# Editing a nanobody against a bacterial DUF433 protein

The target is a bacterial DUF433 domain-containing protein.

Target sequence: MIITQASEKIPLREDQDGVVRVGETRVTLDTIVSAFNLGATPEEIVQQYPTVSLSDVYYVVGYYLRRPAEVESYLQRRQKLATDLRGQNERRFDPTGVRERLISRQQNGSR

Starting nanobody, numbered sequentially rather than by an antibody scheme: QVQLVESGGGLVQAGGSLRLSCAASGRTRHFASMAWFRQAPGKEREFVAAVDLLGGTEYADSVKGRFTISRDNAKNTVFLQMNSLKPEDTAVYYCAAANDWYPYNDESDYDYWGQGTQVTVSS

Modelled complex:
Amino acid sequence: MIITQASEKIPLREDQDGVVRVGETRVTLDTIVSAFNLGATPEEIVQQYPTVSLSDVYYVVGYYLRRPAEVESYLQRRQKLATDLRGQNERRFDPTGVRERLISRQQNGSR
Amino acid sequence: QVQLVESGGGLVQAGGSLRLSCAASGRTRHFASMAWFRQAPGKEREFVAAVDLLGGTEYADSVKGRFTISRDNAKNTVFLQMNSLKPEDTAVYYCAAANDWYPYNDESDYDYWGQGTQVTVSS
């Protein structure tokens, strides 16, 4: 008897904030793609992010390699939103001056 | 309650163009996949095109190069631009949407379906 297998879903989901994550984990599409582009193998990625299965990492890399423009456009939108939010927070939020003093110490301490 | 409503169908001469639209209501989150299927009289419903949340697309071989699927996530709307239409493109066109990302061409993967819009291509 041949058993018909159900379709296997792609292990990506969008959370309530519009962030695309891998499987049932908090690991983002951004994280996997960044690590891959820096030369990490899927095996190395799972070692760093052990909540993600190896099969899911291979699926995500395959998705990216098949649709690089779409994924890179998503990542650019993510980076622009993060930059915009960081700029707004730095200008608007400092009711006691604490954050501003911490930022100054970080800048003076290294870079 | 999710509802999908197609529009833009009609009668067109061979070689002509039509643009179908499908608007979704009753949902605040984006669908992971949206697609078009079609059914000609006496035939099984067949896959036409799909687009995922990030804009990745798949097409049936019979429409590649002539049809373009796209989506507007802000309006939960999917479009099908149909160029170089042929009489064999005559069918009822159905919009479909899915909560999860699946391979695009299996109608059993789609959770929501529209009522369909007639496209008729005359010689």
């Amino acid at each position: 008897m041949i058993i018909t297998q159900a379709s296997e879903k792609i292990p990506l989901r969008e959370d309530q904030d519009g962030v695309v994550r891998v499987g049932e984990t908090r690991v983002t599409l951004d994280t996997i793609v960044s690590a891959f582009n820096l030369g990490a193998t899927p095996e190395e990625i799972v070692q760093q992010y052990p909540t993600v299965s190896l099969s899911d990492v291979y699926y995500v890399v395959g998705y990216y390699l098949r649709r690089p423009a779409e994924v890179e456009s998503y990542l650019q939108r993510r980076q622009k939103l993060a930059t915009d939010l960081r700029g707004q927070n730095e200008r608007r939020f400092d009711p006691t001056g604490v954050r501003e003093r911490l930022i100054s110490r970080q800048q003076n301490g290294s870079r | 309650q999710v509802q999908l409503v197609e529009s833009g169908g009609g009668l067109v001469q061979a070689g002509g163009s039509l643009r179908l639209s499908c608007a979704a209501s009753g949902r605040t989150r984006h669908f992971a996949s949206m697609a078009w299927f079609r059914q000609a009289p006496g035939k099984e419903r067949e896959f036409v095109a799909a687009v995922d949340l990030l804009g990745g697309t798949e097409y049936a071989d019979s429409v590649k190069g002539r049809f373009t699927i796209s989506r507007d996530n802000a309006k939960n709307t999917v479009f099908l631009q149909m160029n170089s239409l042929k009489p064999e493109d005559t069918a009822v066109y159905y919009c479909a949407a899915a909560n999860d990302w699946y391979p695009y061409n299996d109608e059993s993967d789609y959770d929501y379906w529209g009522q369909g819009t007639q496209v008729t291509v005359s010689s």

Nothing here has been measured: all structures and effects on binding are a model's predictions.

1. Consider P103S, in the binder's CDR3. Does it raise, lower or preserve binding? It is predicted to raise it. Proline only grazes the target's E8, whereas serine rests against it and hydrogen bonds to its main chain, including backbone to backbone. Proline has no amide hydrogen and restricts the loop, so replacing it plausibly allows this pairing. The binder's W101 also gains contact with target R13, while its Y104 meets target Q5 and forms a backbone hydrogen bond with S7. This variant becomes the incumbent, the design that the next edit builds on.

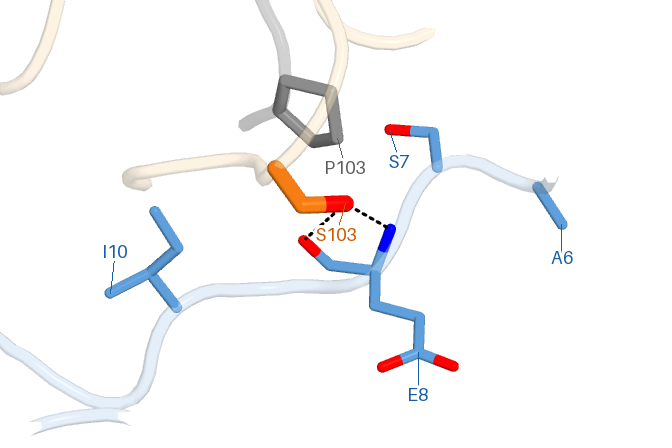
P103S, with the old side chain in gray, the new one in orange, and target residues A6, S7, E8 and I10 in blue. Only one of the repeated predictions is pictured each time, with dashes for its possible hydrogen bonds; some don't hold up in repeat predictions, and the text doesn't count them.

2. Does the D106N variant, also in CDR3, lose affinity for the target? No, it gains predicted affinity and becomes the incumbent. The aspartate has no stable partner, but asparagine hydrogen bonds to the target's S7 and the backbone of Q5. An amide can donate hydrogen bonds where a carboxylate cannot, which may help, as may shedding the negative charge.

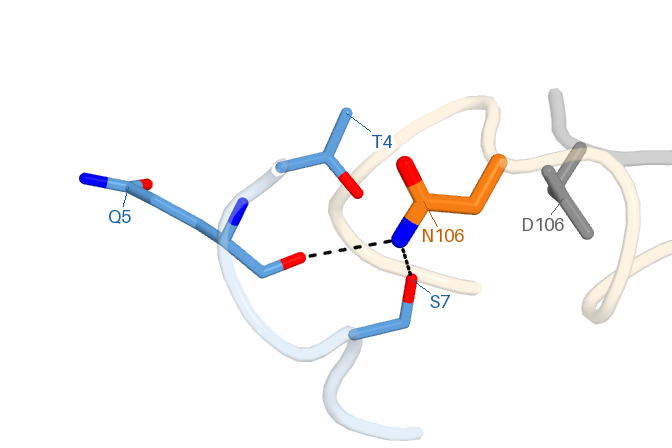
D106N beside target residues T4, Q5 and S7.

3. Would the binder bind better or worse after D100S, in CDR3? Far worse, the model says. D100 lies against the target's K9 and forms a salt bridge with it. With the shorter, neutral serine, the binder cannot be placed reliably, which suggests that the charge pair is an anchor. D100 stays.

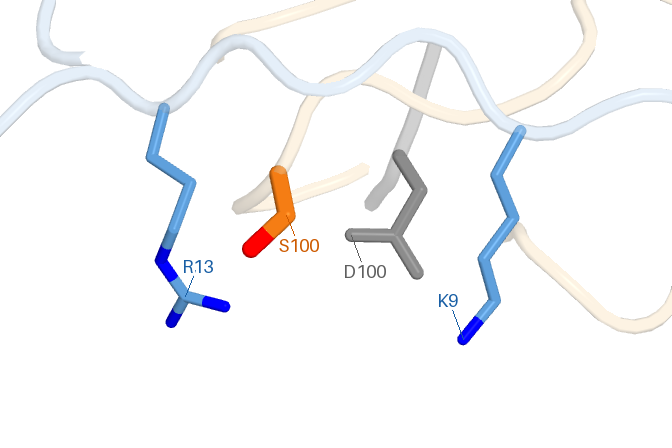
D100S with target residues K9 and R13.

4. True or false: the T57G variant, in CDR2, binds less tightly than the incumbent. False; predicted binding is roughly equal. Position 57 hydrogen bonds to the target's R67 through its backbone, which glycine does too, so the threonine side chain seems dispensable. The binder's Y104 loses its backbone bond to target S7 at no evident cost. The incumbent stands.

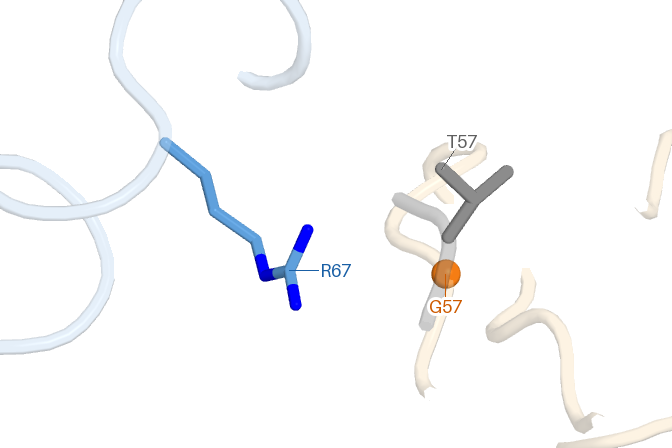
T57G next to the target's R67.

5. Consider H30N, in CDR1. Does binding rise, fall or hold? It is predicted to fall. Histidine leans on the target's E14 and hydrogen bonds to it, while asparagine hardly reaches it. The smaller side chain is probably too short to engage this glutamate, and H30 is kept.

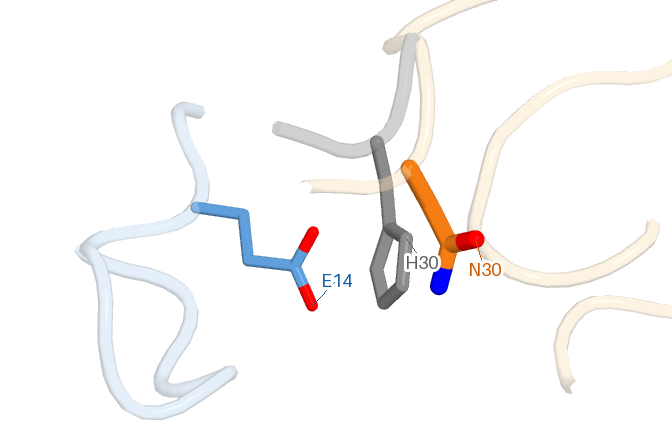
H30N next to the target's E14.

6. Does the D100N variant lose affinity? Yes, predicted affinity drops steeply, and the edit is discarded. The salt bridge to the target's K9 gives way to a complex with no dependable arrangement. Asparagine is nearly the size of aspartate but neutral, so together with step 3 this points to charge as the property that counts.

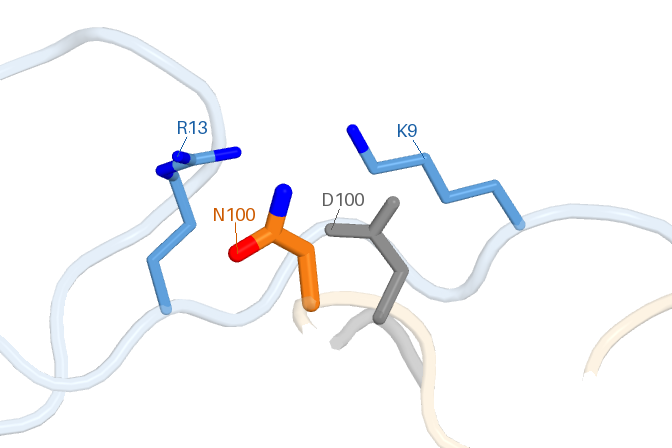
D100N overlaid on the earlier design's pose, with target residues K9 and R13.

7. Would binding be better or worse after N106I? Much worse, by prediction. Asparagine's hydrogen bonds to the target's Q5 and S7 are replaced by glancing contact with Q5, A6 and S7. A branched hydrocarbon seems ill suited to this polar stretch, and a new contact between binder R29 and target Q16 does not compensate. N106 remains.

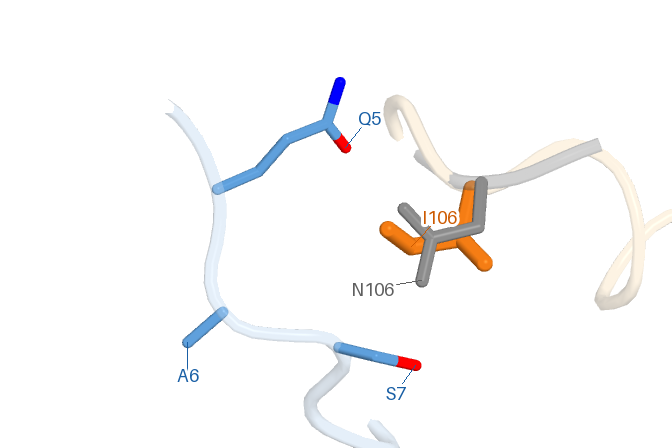
N106I near target residues Q5, A6 and S7, with the old binder overlaid on the new pose.

8. True or false: the S33I variant, in CDR1, binds less tightly than the incumbent. False; it is predicted to bind far more tightly, and takes over as incumbent. Neither serine nor isoleucine keeps contact with the target, but the pose shifts. The binder's L53 moves from target E14 onto R13 and V20, and its L54 gains target L29. Meanwhile, binder E58 loses its salt bridge to target R67, and binder S103 its backbone pairing with target E8. Isoleucine may act indirectly, reshaping the loops so that the CDR2 leucines find more hydrophobic surroundings.

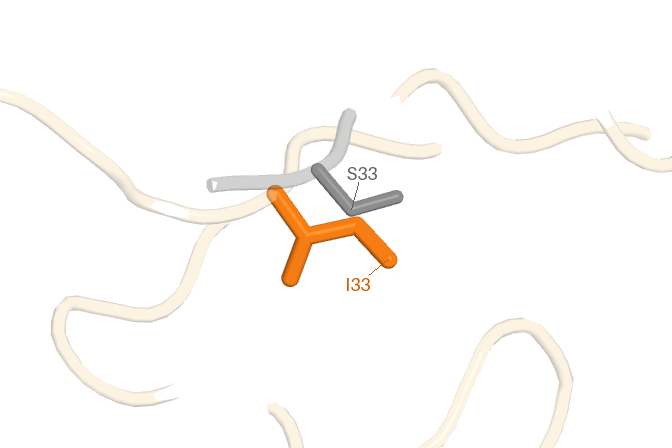
S33I, with no target residue near enough to be drawn.

9. Consider D52Y, in CDR2. Does it raise, lower or preserve binding? It sharply lowers predicted binding. D52 sits against the target's Y63 and hydrogen bonds to it, whereas the tyrosine variant yields no trustworthy pose. A large ring may not fit where a small hydrogen bond acceptor does. D52 is retained.

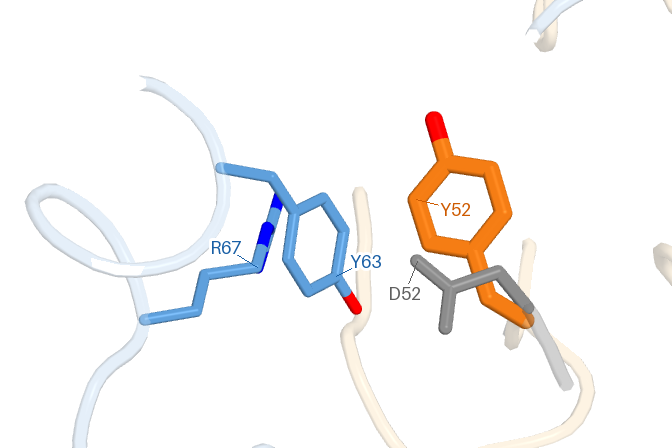
D52Y overlaid on the earlier design's pose, with target residues Y63 and R67.

10. Does the T57Y variant lose affinity? Yes, the computed loss is large, so T57 stays. The backbone hydrogen bond to the target's R67 survives. Elsewhere, binder Y104 gains contact with that arginine, and binder Y102 loses contact with target S7. These changes do not readily explain the size of the drop, though the tolerance of glycine suggests that bulk is the trouble.

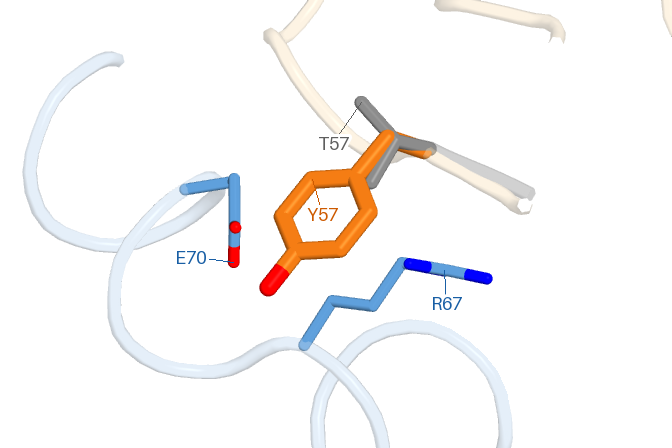
T57Y with target residues R67 and E70.

11. Would the binder do better or worse with L54D, in CDR2? Far worse, according to the model, and the edit is dropped. Leucine nestles among the target's L29, Y63 and Y74, and with aspartate the binder's placement becomes uncertain. Burying a charge in this hydrophobic patch would likely mean stripping away its water for little return.

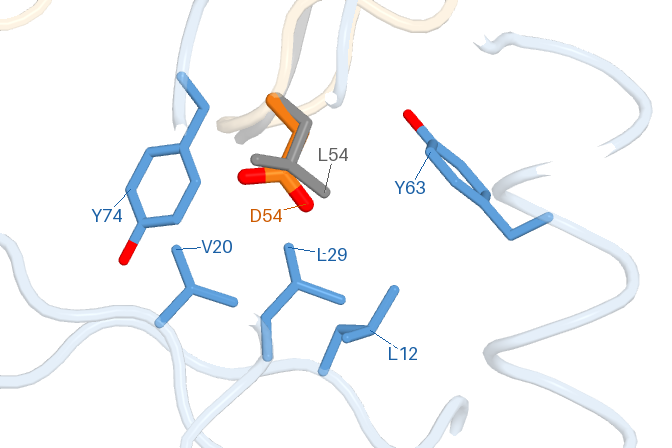
L54D overlaid on the earlier design's pose, with target residues L12, V20, L29, Y63 and Y74.

12. True or false: the N106L variant binds less tightly than the incumbent. True, it is predicted to bind far less tightly. In the incumbent's shifted pose, N106 no longer has a lasting target contact, and leucine merely brushes the target's S7. Binder D109 gains a hydrogen bond to that serine, but the packing from step 8 is undone: binder L53 leaves target R13 and V20 for E14, and binder L54 loses target L29. Position 106 may therefore influence how the whole binder sits. The incumbent holds.

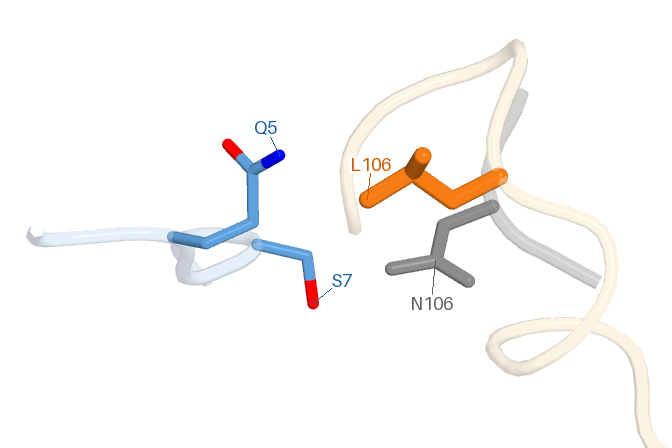
N106L with target residues Q5 and S7.

13. Consider N106D, a return to the starting residue. Does binding rise, fall or hold? It falls a long way in the model, so asparagine stays. Neither residue consistently touches the target here, so contacts do not explain the result. An effect on loop shape or local charge is possible, and the hydrogen bonds of step 2 are unlikely to be the whole story.

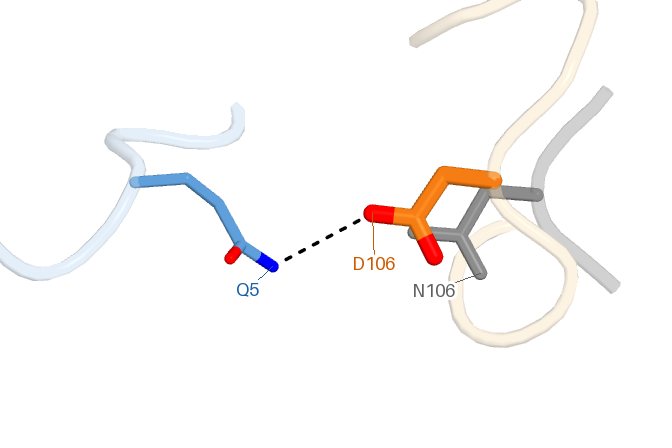
N106D near the target's Q5.

14. Does the H30R variant lose affinity? No, predicted affinity is about the same. Histidine now simply rests on the target's E14. Arginine keeps that contact and adds a salt bridge, while binder D109 gains a hydrogen bond to target S7. The cost of desolvating and ordering a long, charged side chain may offset these additions. The incumbent keeps H30.

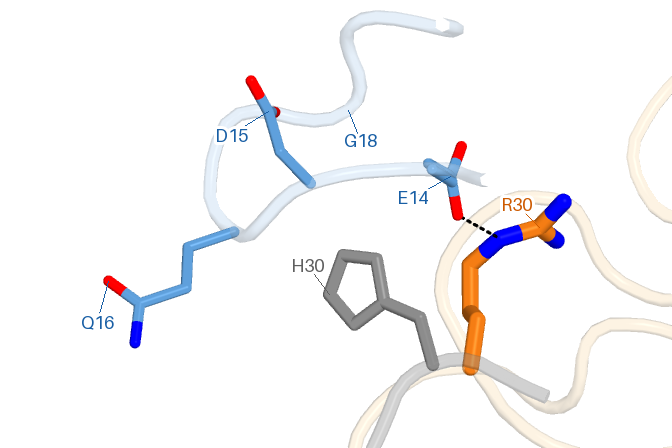
H30R with target residues E14, D15, Q16 and G18.

15. Would binding be better or worse after L54F? It is expected to be much worse. Leucine fits against the target's L29, Y63 and Y74, but with phenylalanine no convincing complex emerges. Taken with step 11, this suggests that the patch selects for size and shape as well as hydrophobicity. L54 is kept.

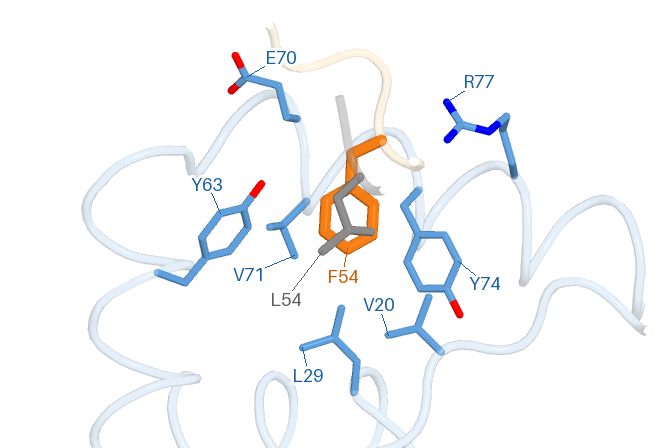
L54F overlaid on the earlier design's pose, with target residues V20, L29, Y63, E70, V71, Y74 and R77.

16. True or false: the Y102W variant, in CDR3, binds less tightly than the incumbent. True, by a wide predicted margin, and Y102 remains. Both rings lie along the target's S7, E8 and K9, and binder E58 even regains its salt bridge to target R67. The contacts leave this loss unexplained.

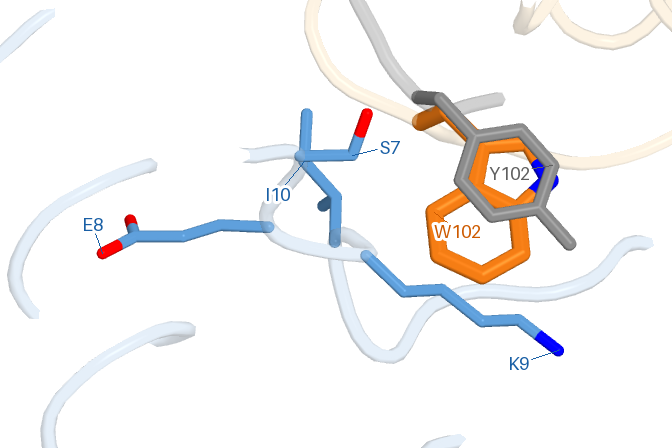
Y102W with target residues S7, E8, K9 and I10.

The best design overall is the incumbent from step 8, carrying S33I/P103S/D106N. It is predicted to bind far better than the start, and its interface is modelled with confidence.

Final sequence: QVQLVESGGGLVQAGGSLRLSCAASGRTRHFAIMAWFRQAPGKEREFVAAVDLLGGTEYADSVKGRFTISRDNAKNTVFLQMNSLKPEDTAVYYCAAANDWYSYNNESDYDYWGQGTQVTVSS

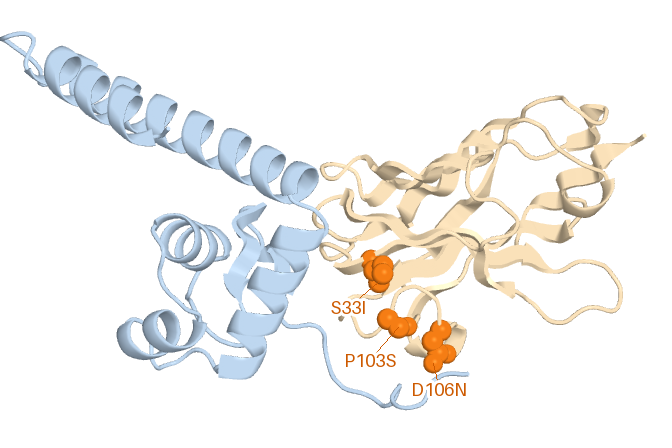
The final complex, with the target in pale blue, the binder in pale orange and the side chains changed by S33I/P103S/D106N as orange spheres.

What does this target want from a binder? Along its S7 to L12 stretch, the predictions favor a CDR3 with a negative charge at 100 to meet target K9, and tyrosine over tryptophan at 102. The binder's W101, never varied, pairs backbones with target I10 and lies against I10, L12 and Y63.

In CDR2, they favor a small hydrogen bonding aspartate at 52 for target Y63, and leucine at 54 for target L29, Y63 and Y74. The binder's L53 covers target R13 and V20, while its Y104 and the backbone of a small residue at 57 hold target R67. In CDR1, position 30 should reach target E14, as histidine and arginine both do.

The predictions also favor isoleucine at 33, serine over proline at 103 and asparagine at 106, although none holds a steady target contact in the final complex. They argue against neutralizing 100, putting a bulky ring at 52, 54 or 57, placing an acid at 54 or 106, and making 106 hydrophobic.